# Designing a nanobody against ribosome-binding factor A

The target is ribosome-binding factor A from the Terrabacteria group.

Target sequence: MSIKTERLANLLVKEISSILMTEIKDEDIKFVTITHLDLSSDLSYAKVYCTVLNDENRDKCIHDLNGAKGFIRSELMKRKLEMRKIPELNFVFDESIDYGNKIEKIIKEIHEND

Starting nanobody, numbered sequentially rather than by an antibody scheme: EVQLVESGGGLVQPGGSLRLSCVGSGRLTSNISLGWYRQAPGQEPEFLARIYPNGITIYADSVKGRFTISRDLAKSTVYLQMDYLKPEDTAVYYCNAYFRSTSEHAWGQGTQVTVSS

In silico complex, binder last:
């Protein structure tokens, strides 16, 4: 991603996070953390990485976000951002925060050479 | 491949502070998020904190307000400042790097932190 595209991606992260907090009533998706956004160079599409601390609702959360992507994109248009167009959005889960048994297996493997 | 080495663990009294460091052997790039986990004997591993390339941080509720994650990308280093330490913080602390492009994790070998009077 270019420096210009990276700057626009960071702007979109900020604006989408604001829309989730102020315009969304669903409390499960309102407190989602957007961790990264991959923006295509022609600005036509954005992959939006999200995470939650409560893993139990992860799949529902991503499903609800993608169900609301049209509304979120419409709210972005109202903000008159300094971009030639607002991309189509696709929300995906950021797996950077692993849980429970998966981590325990990895820690055991780290120590197997001891 | 990135290799991670933790340091800064040790014995500390309750109420004390420690700063953990984790040095990566390769350059930490903008697709890498950095984090800390811990595991106490007989317990499940616990997520503590993560810092993302854009500077966003996430903390577990158990450590929010007491622990602070930071990084120095020029030194390929992530830090965990731990304040107001309690005996319950006694654990092996692990540094973690997550590569968004591959959905892979890299782990350090761990550093022991013991909080006792």
């Amino acid at each position: 991603m270019s420096i210009k595209t990276e700057r626009l991606a960071n702007l979109l992260v900020k604006e989408i996070s604001s829309i989730l907090m102020t315009e969304i009533k669903d409390e499960d998706i309102k407190f989602v953390t957007i961790t990264h956004l991959d923006l295509s160079s022609d600005l036509s599409y954005a992959k939006v990485y999200c995470t939650v601390l409560n893993d139990e609702n992860r799949d529902k959360c991503i499903h609800d976000l993608n169900g609301a992507k049209g509304f979120i994109r419409s709210e972005l248009m109202k903000r008159k951002l300094e971009m030639r167009k607002i991309p189509e959005l696709n929300f995906v889960f950021d797996e950077s925060i692993d849980y429970g048994n998966k981590i325990e297996k990895i820690i055991k493997e780290i120590h197997e050479n001891d | 491949e990135v290799q991670l080495v933790e340091s800064g663990g040790g014995l500390v009294q309750p109420g004390g502070s420690l700063r953990l460091s984790c040095v990566g052997s390769g350059r930490l790039t903008s697709n890498i998020s950095l984090g800390w986990y811990r595991q106490a004997p007989g317990q499940e591993p616990e997520f503590l904190a993560r810092i993302y390339p854009n500077g966003i941080t996430i903390y577990a509720d158990s450590v929010k307000g007491r622990f602070t994650i930071s990084r120095d990308l020029a030194k390929s280093t992530v830090y965990l400042q731990m304040d107001y330490l309690k005996p319950e913080d006694t654990a092996v602390y692990y540094c973690n790097a997550y590569f968004r492009s591959t959905s892979e994790h890299a782990w350090g070998q761990g550093t022991q932190v013991t909080v006792s009077s």

All structures and binding effects here come from computation, and none has been measured.

## Candidate 1: Tyr52Ile + Tyr59Glu

Carrying Tyr52Ile + Tyr59Glu, the binder is predicted to bind far worse than the starting design, our initial reference. In the reference, Tyr52 of CDR2 rests against target Thr35 and Ser96 and hydrogen-bonds to the latter, while Tyr59 only grazes target Leu53. The variant yields no reliable pose. Losing the ring at 52 is a plausible cause, but the new charge at 59 could also contribute.

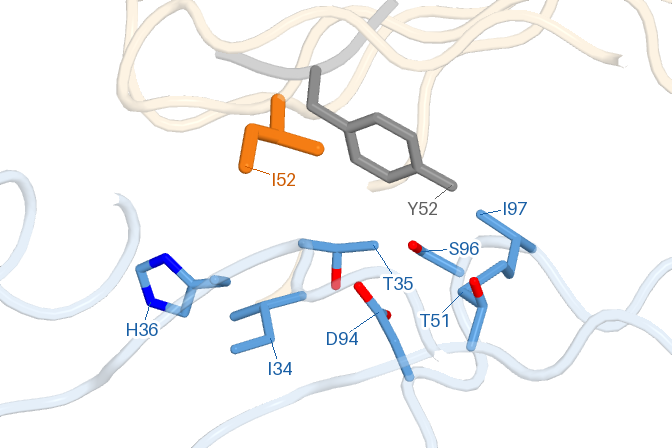
Tyr52Ile near target Thr35, Asp94 and Ser96, with the old side chain in gray, the new one in orange and target residues in blue. These views use one predicted model apiece and draw its polar contacts as dashes; the discussion ignores those that don't recur across predictions.

## Candidate 2: Tyr52Phe

Here is the call for Tyr52Phe: predicted binding is down. Phenylalanine keeps the ring but lacks the hydroxyl, and the model cannot place the variant with confidence. The hydrogen bond to target Ser96 seems to matter in the reference's present arrangement.

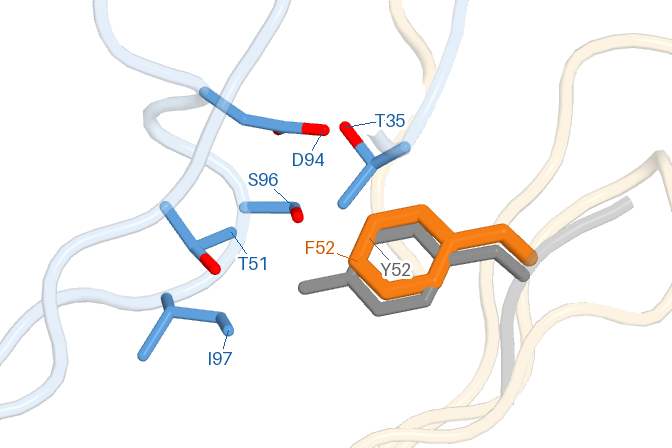
Tyr52Phe with target Thr35, Ser96 and Ile97.

## Candidate 3: Ile58His

Given Ile58His, the variant is expected to fall far short of the reference in binding the target. Ile58 of CDR2 lies against target Thr33, Leu53 and Ile97. A rigid, polar ring may suit this largely hydrophobic patch poorly, though there is no dependable pose to check.

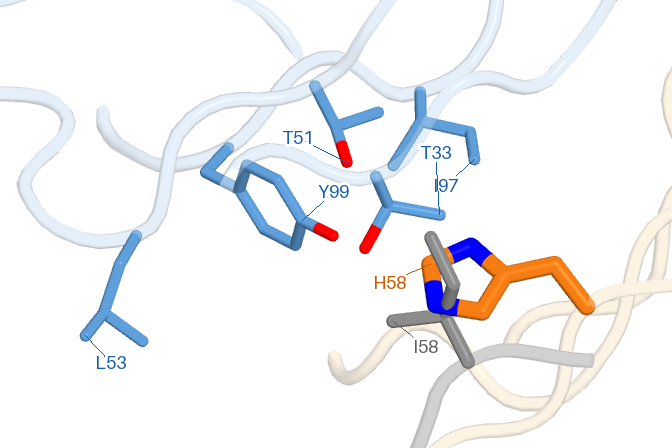
Ile58His with target Thr33, Leu53 and Ile97.

## Candidate 4: Asn54Ser + Arg100Tyr

Predicted affinity class for Asn54Ser + Arg100Tyr: improved. In CDR2, Asn54 only brushed target Asn10, Val13 and Thr35. The smaller serine settles against Thr35, hydrogen-bonds to the backbone of Ile34 and Thr35, and pairs its own backbone with that of Thr35. In CDR3, Tyr100 keeps the arginine's packing against target His36 and Tyr49, and trades a hydrogen bond to His36 for one to Asp94.

The surrounding interface shifts too. Binder Ser30, Asn31 and Ser33 gain hydrogen bonds to target Glu6, His36 and Ser96, respectively. Binder Tyr52 loses its bond to Ser96, and binder Gln39 and Phe47 lose contact with target Ile107 and Leu53. The credit cannot be divided from this result, and both substitutions enter the new reference.

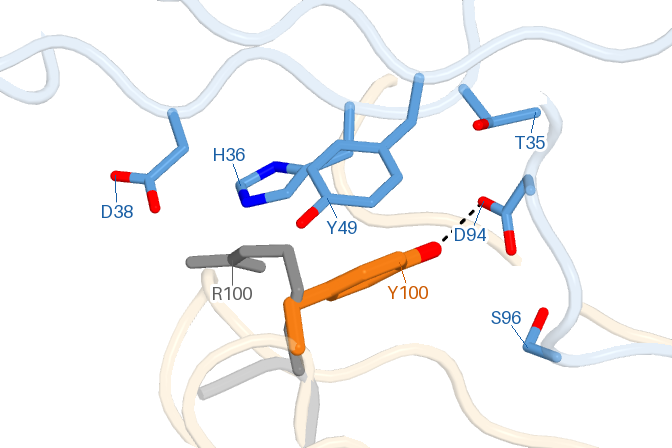
Arg100Tyr with target His36, Tyr49 and Asp94.

## Candidate 5: Asn31Asp + Ser33His

Carrying Asn31Asp + Ser33His, the binder is modelled as binding far worse than the reference. These CDR1 positions supplied the hydrogen bonds to target His36 and Ser96, and no convincing pose emerges once they change. Histidine may be too bulky at 33, or aspartate may bring an unwelcome charge near target Asp94.

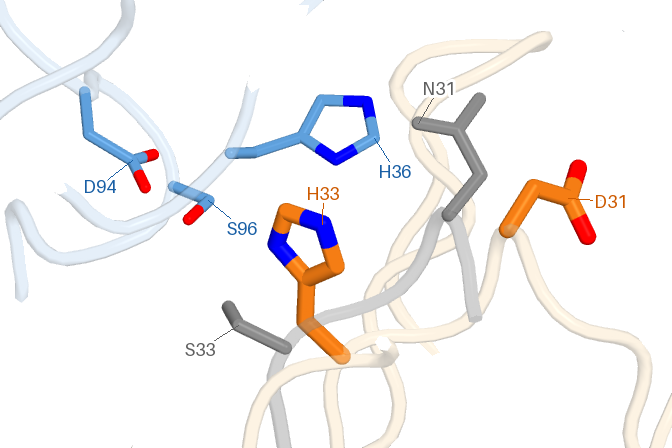
Asn31Asp + Ser33His with target His36, Asp94 and Ser96.

## Candidate 6: Ile58Lys

Here is the call for Ile58Lys: computed binding is up. Ile58, which by now leans on target Thr51, gives way to a lysine that just skims target Ile97. Binder Trp107 also loses contact with target Ile110. These contacts do not explain the gain, although a flexible lysine can reach solvent more easily than the histidine tried earlier. Lys58 joins the reference.

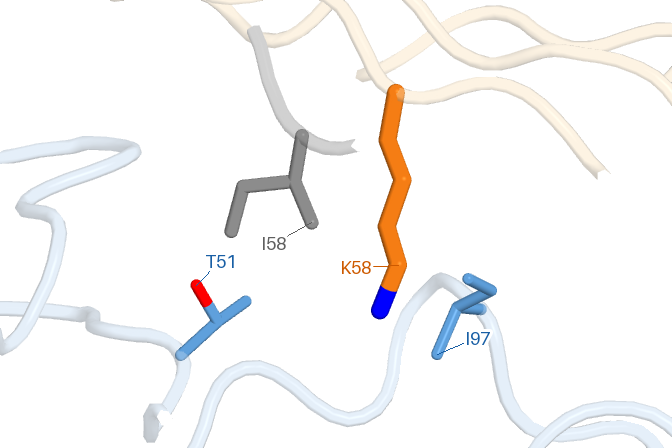
Ile58Lys with target Thr51 and Ile97.

## Candidate 7: Tyr52Arg + Pro53Leu

Given Tyr52Arg + Pro53Leu, the variant is expected to bind much more weakly than the reference. Binder Tyr52 sat against target Thr35 and Asp94, and Pro53 against target His36. The variant has no trustworthy pose. Removing both an aromatic ring and a backbone-restraining proline may undo the fit of CDR2.

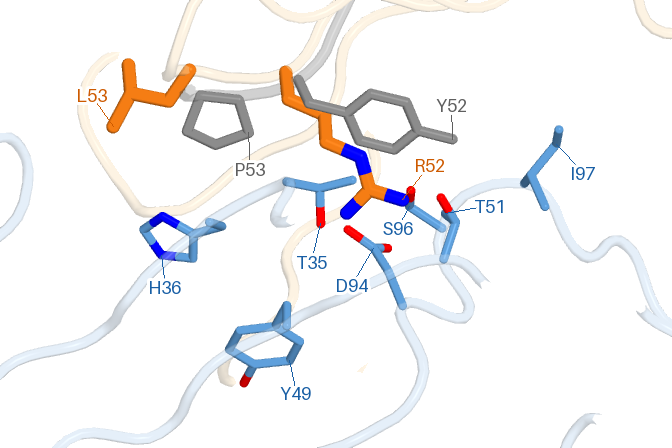
Tyr52Arg + Pro53Leu laid onto the earlier design's pose, with target Thr35, His36 and Asp94.

## Candidate 8: Tyr100Trp

Predicted affinity class for Tyr100Trp: severely compromised. The tyrosine fits against target His36, Tyr49 and Asp94 and hydrogen-bonds to the aspartate. With tryptophan, the model finds no firm placement. The larger ring system probably fits badly and cannot put its donor where the hydroxyl was.

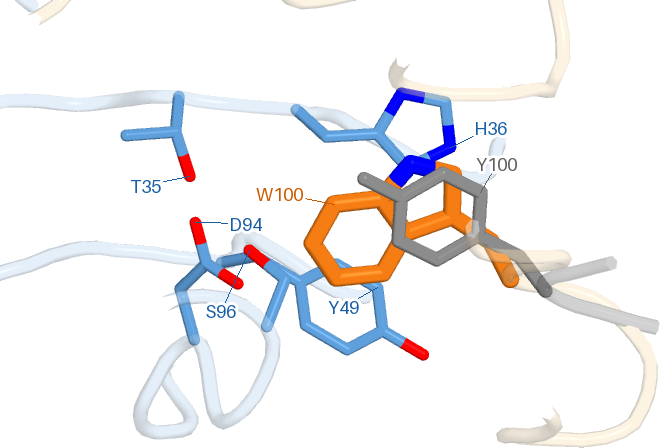
Tyr100Trp with target His36, Tyr49 and Asp94.

## Candidate 9: Ser30His

Carrying Ser30His, the binder is predicted to bind about as well as the reference. The serine's hydrogen bond to target Glu6 is replaced by packing against Met1 and Glu6, and binder Trp107 regains target Ile110. The exchange looks roughly even, and the reference keeps Ser30.

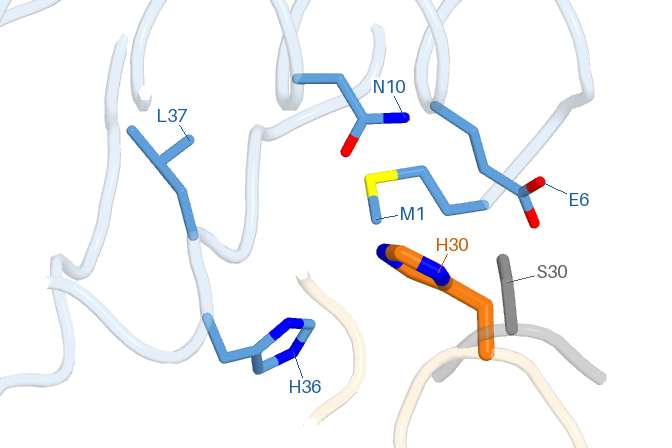
Ser30His with target Met1 and Glu6.

## Candidate 10: Arg50His + Tyr100Met

Here is the call for Arg50His + Tyr100Met: predicted binding is down. Arg50 of CDR2 touched target Ser96 and hydrogen-bonded to its backbone. Histidine still bonds to that residue and also reaches target Ile97. Met100 keeps contact with target His36 and Tyr49 but lets go of Asp94.

Elsewhere, binder Ser54 loses its bond to target Ile34, while binder Tyr37 and Lys58 gain bonds to the target's Asp98 backbone and Tyr99. Losing Asp94 is a reasonable suspect, but neither substitution is isolated.

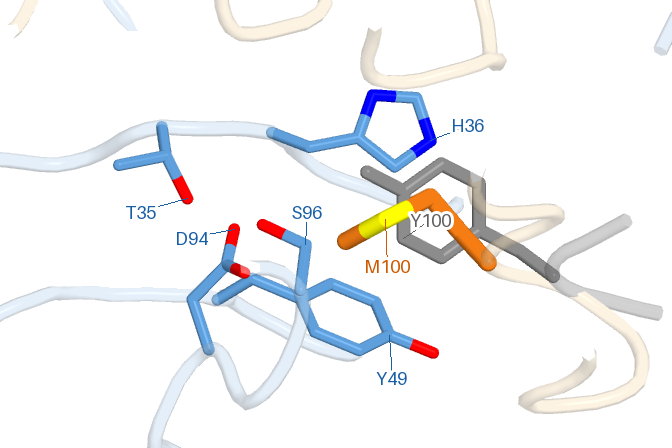
Tyr100Met with target His36, Tyr49 and Asp94.

## Candidate 11: Tyr52Leu + Ser54Asn

Given Tyr52Leu + Ser54Asn, the variant is expected to trail the reference by a wide margin. Leucine reaches target Thr35 but no longer Asp94. Asparagine keeps the bond to the target's Ile34 backbone but gives up the serine's hold on Thr35, and binder Ile56 slips off target Thr33. Together, the changes seem to loosen CDR2 from this strand.

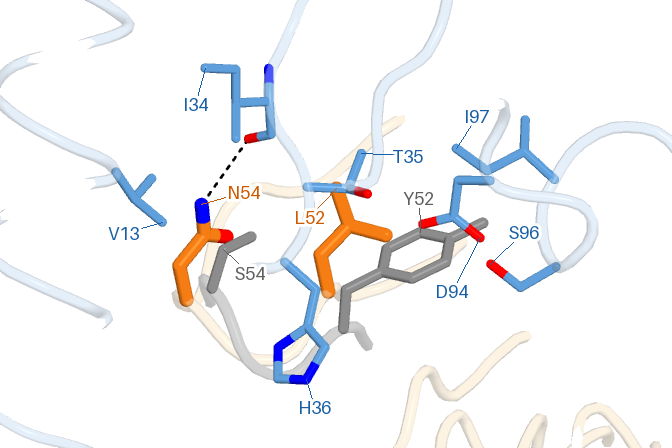
Tyr52Leu + Ser54Asn with target Ile34, Thr35 and Asp94.

## Candidate 12: Tyr52Phe

Predicted affinity class for Tyr52Phe: improved. The ring stays against target Thr35 and Asp94 and now meets Ile97 as well. This same substitution lost ground in candidate 2, when the tyrosine was hydrogen-bonded to target Ser96. That bond disappeared in candidate 4, so the hydroxyl is probably now dispensable, and a nonpolar ring edge suits the isoleucine. Phe52 is carried into the reference.

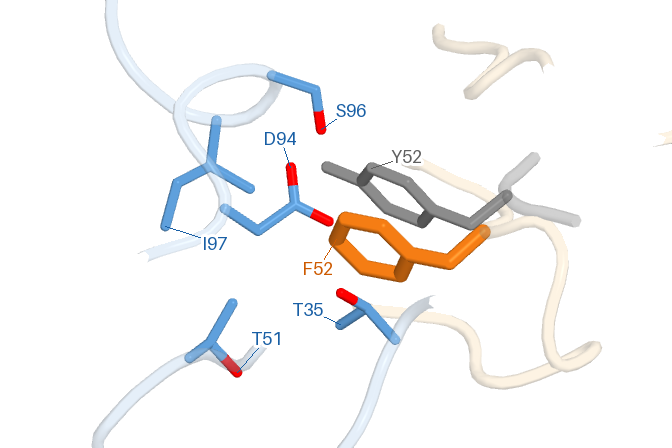
Tyr52Phe with target Thr35, Asp94 and Ile97.

## Candidate 13: Ile56Tyr + Tyr100Asn

Carrying Ile56Tyr + Tyr100Asn, the binder is computed to bind far worse than the reference. In CDR2, Tyr56 touches target Thr33 as the isoleucine did. Asn100 retains target His36 and Tyr49 but appears too short to reach Asp94. Binder Asn31 and Ser33 also lose their bonds to target His36 and Ser96. The pattern points toward position 100, without clearing Tyr56.

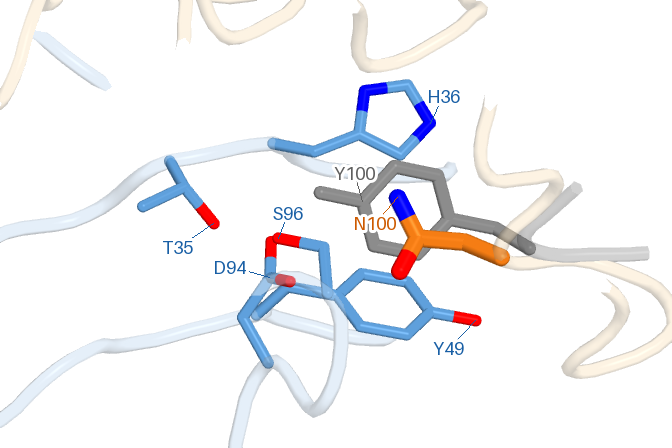
Tyr100Asn with target His36, Tyr49 and Asp94.

## Candidate 14: Asn31Thr + Phe52Met

Here is the call for Asn31Thr + Phe52Met: modelled binding is down. Threonine touches target His36 without the asparagine's hydrogen bond. Methionine keeps only target Thr35, dropping the ring's contacts with Asp94 and Ile97. Either loss could account for the decline on this evidence.

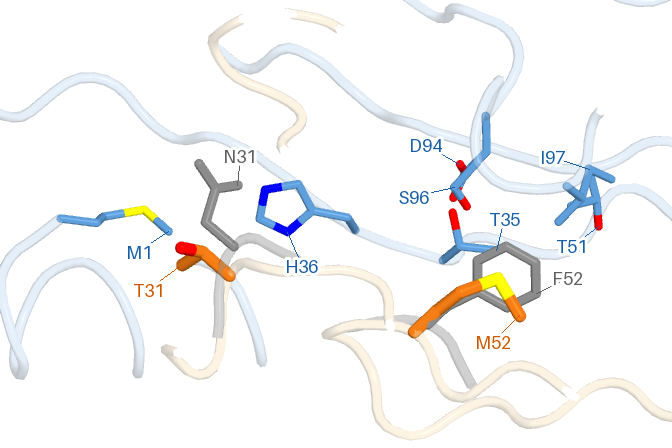
Asn31Thr + Phe52Met with target Thr35, His36, Asp94 and Ile97.

## Candidate 15: Tyr100Phe

Given Tyr100Phe, the variant is expected to fall short of the reference. The ring still lies against target His36, Tyr49 and Asp94, and only the hydrogen bond to Asp94 goes. This is good evidence that the hydroxyl contributes here, unlike the one recently removed at position 52.

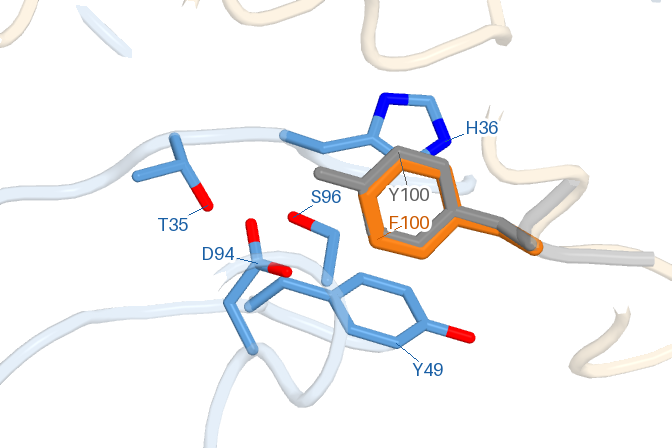
Tyr100Phe with target His36, Tyr49 and Asp94.

## Candidate 16: Tyr98Lys

Predicted affinity class for Tyr98Lys: badly compromised. Tyr98 of CDR3 covers target Glu95 and Ser96. Lysine keeps Ser96 and forms a salt bridge with target Asp94, but it leaves Glu95, and binder His105 comes away from Ser96. The charge pair apparently cannot make up for the ring's broad packing.

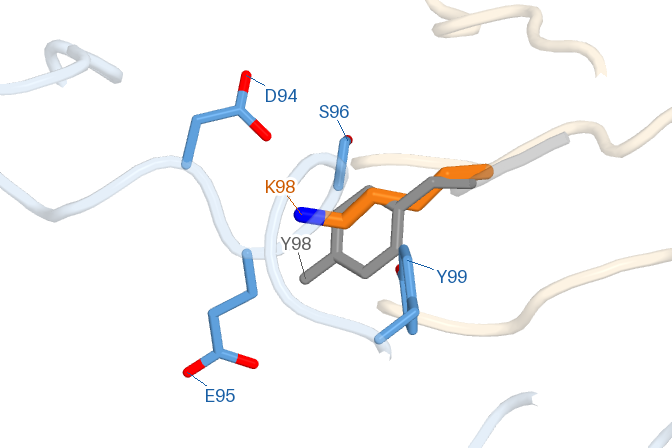
Tyr98Lys with target Asp94, Glu95 and Ser96.

## Candidate 17: Asn31Thr

Carrying Asn31Thr alone, the binder is predicted to roughly match the reference, which keeps Asn31. Packing again replaces the hydrogen bond to target His36, at no evident cost. That makes Phe52Met the likelier cause of the decline in candidate 14.

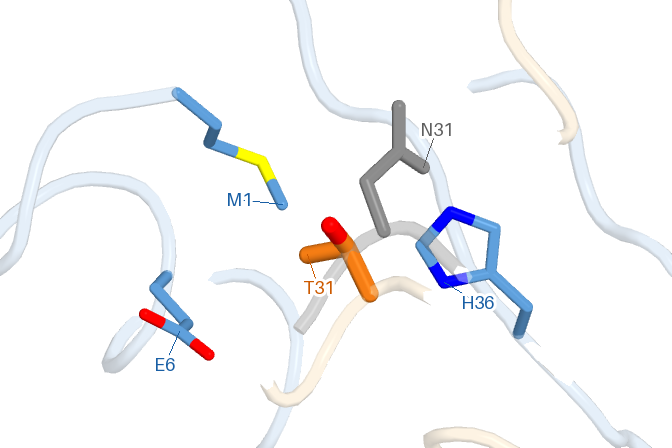
Asn31Thr with target Met1, Glu6 and His36.

## The best design and what the target wants

The best design is candidate 12, which carries Tyr52Phe + Asn54Ser + Ile58Lys + Arg100Tyr. It is predicted to bind far better than the start, and its modelled interface is of moderate confidence.

Final sequence: EVQLVESGGGLVQPGGSLRLSCVGSGRLTSNISLGWYRQAPGQEPEFLARIFPSGITKYADSVKGRFTISRDLAKSTVYLQMDYLKPEDTAVYYCNAYFYSTSEHAWGQGTQVTVSS

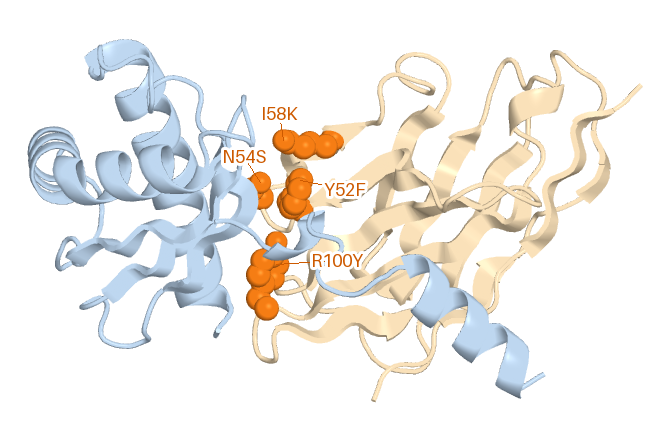
The final complex, with the target in pale blue, the binder in pale orange and the side chains that differ from the start as orange spheres.

The predictions favor a binder that grips the target's Thr33 to His36 strand and its Asp94 to Ile97 stretch. At binder position 52 they favor an aromatic ring, with phenylalanine preferred once the hydroxyl has no partner. At 100 they favor tyrosine, whose ring meets target His36 and Tyr49 and whose hydroxyl reaches Asp94. Tyr98 supplies flat packing over target Glu95 and Ser96. A small serine at 54 appears to suit the strand's backbone, though it was never tested alone.

Binder positions 30 and 31 tolerate histidine and threonine, respectively, and lysine is favored at 58 for unclear reasons. Framework residues Tyr37, Pro45, Tyr94 and Trp107, none of them varied, cover the target's hydrophobic helix face at Ile103, Ile106, Ile107 and Ile110.

The predictions argue against nonaromatic residues at 52, enlarging Tyr100 or removing its hydroxyl, histidine at 58 in the starting pose, and trading the ring at 98 for a salt bridge.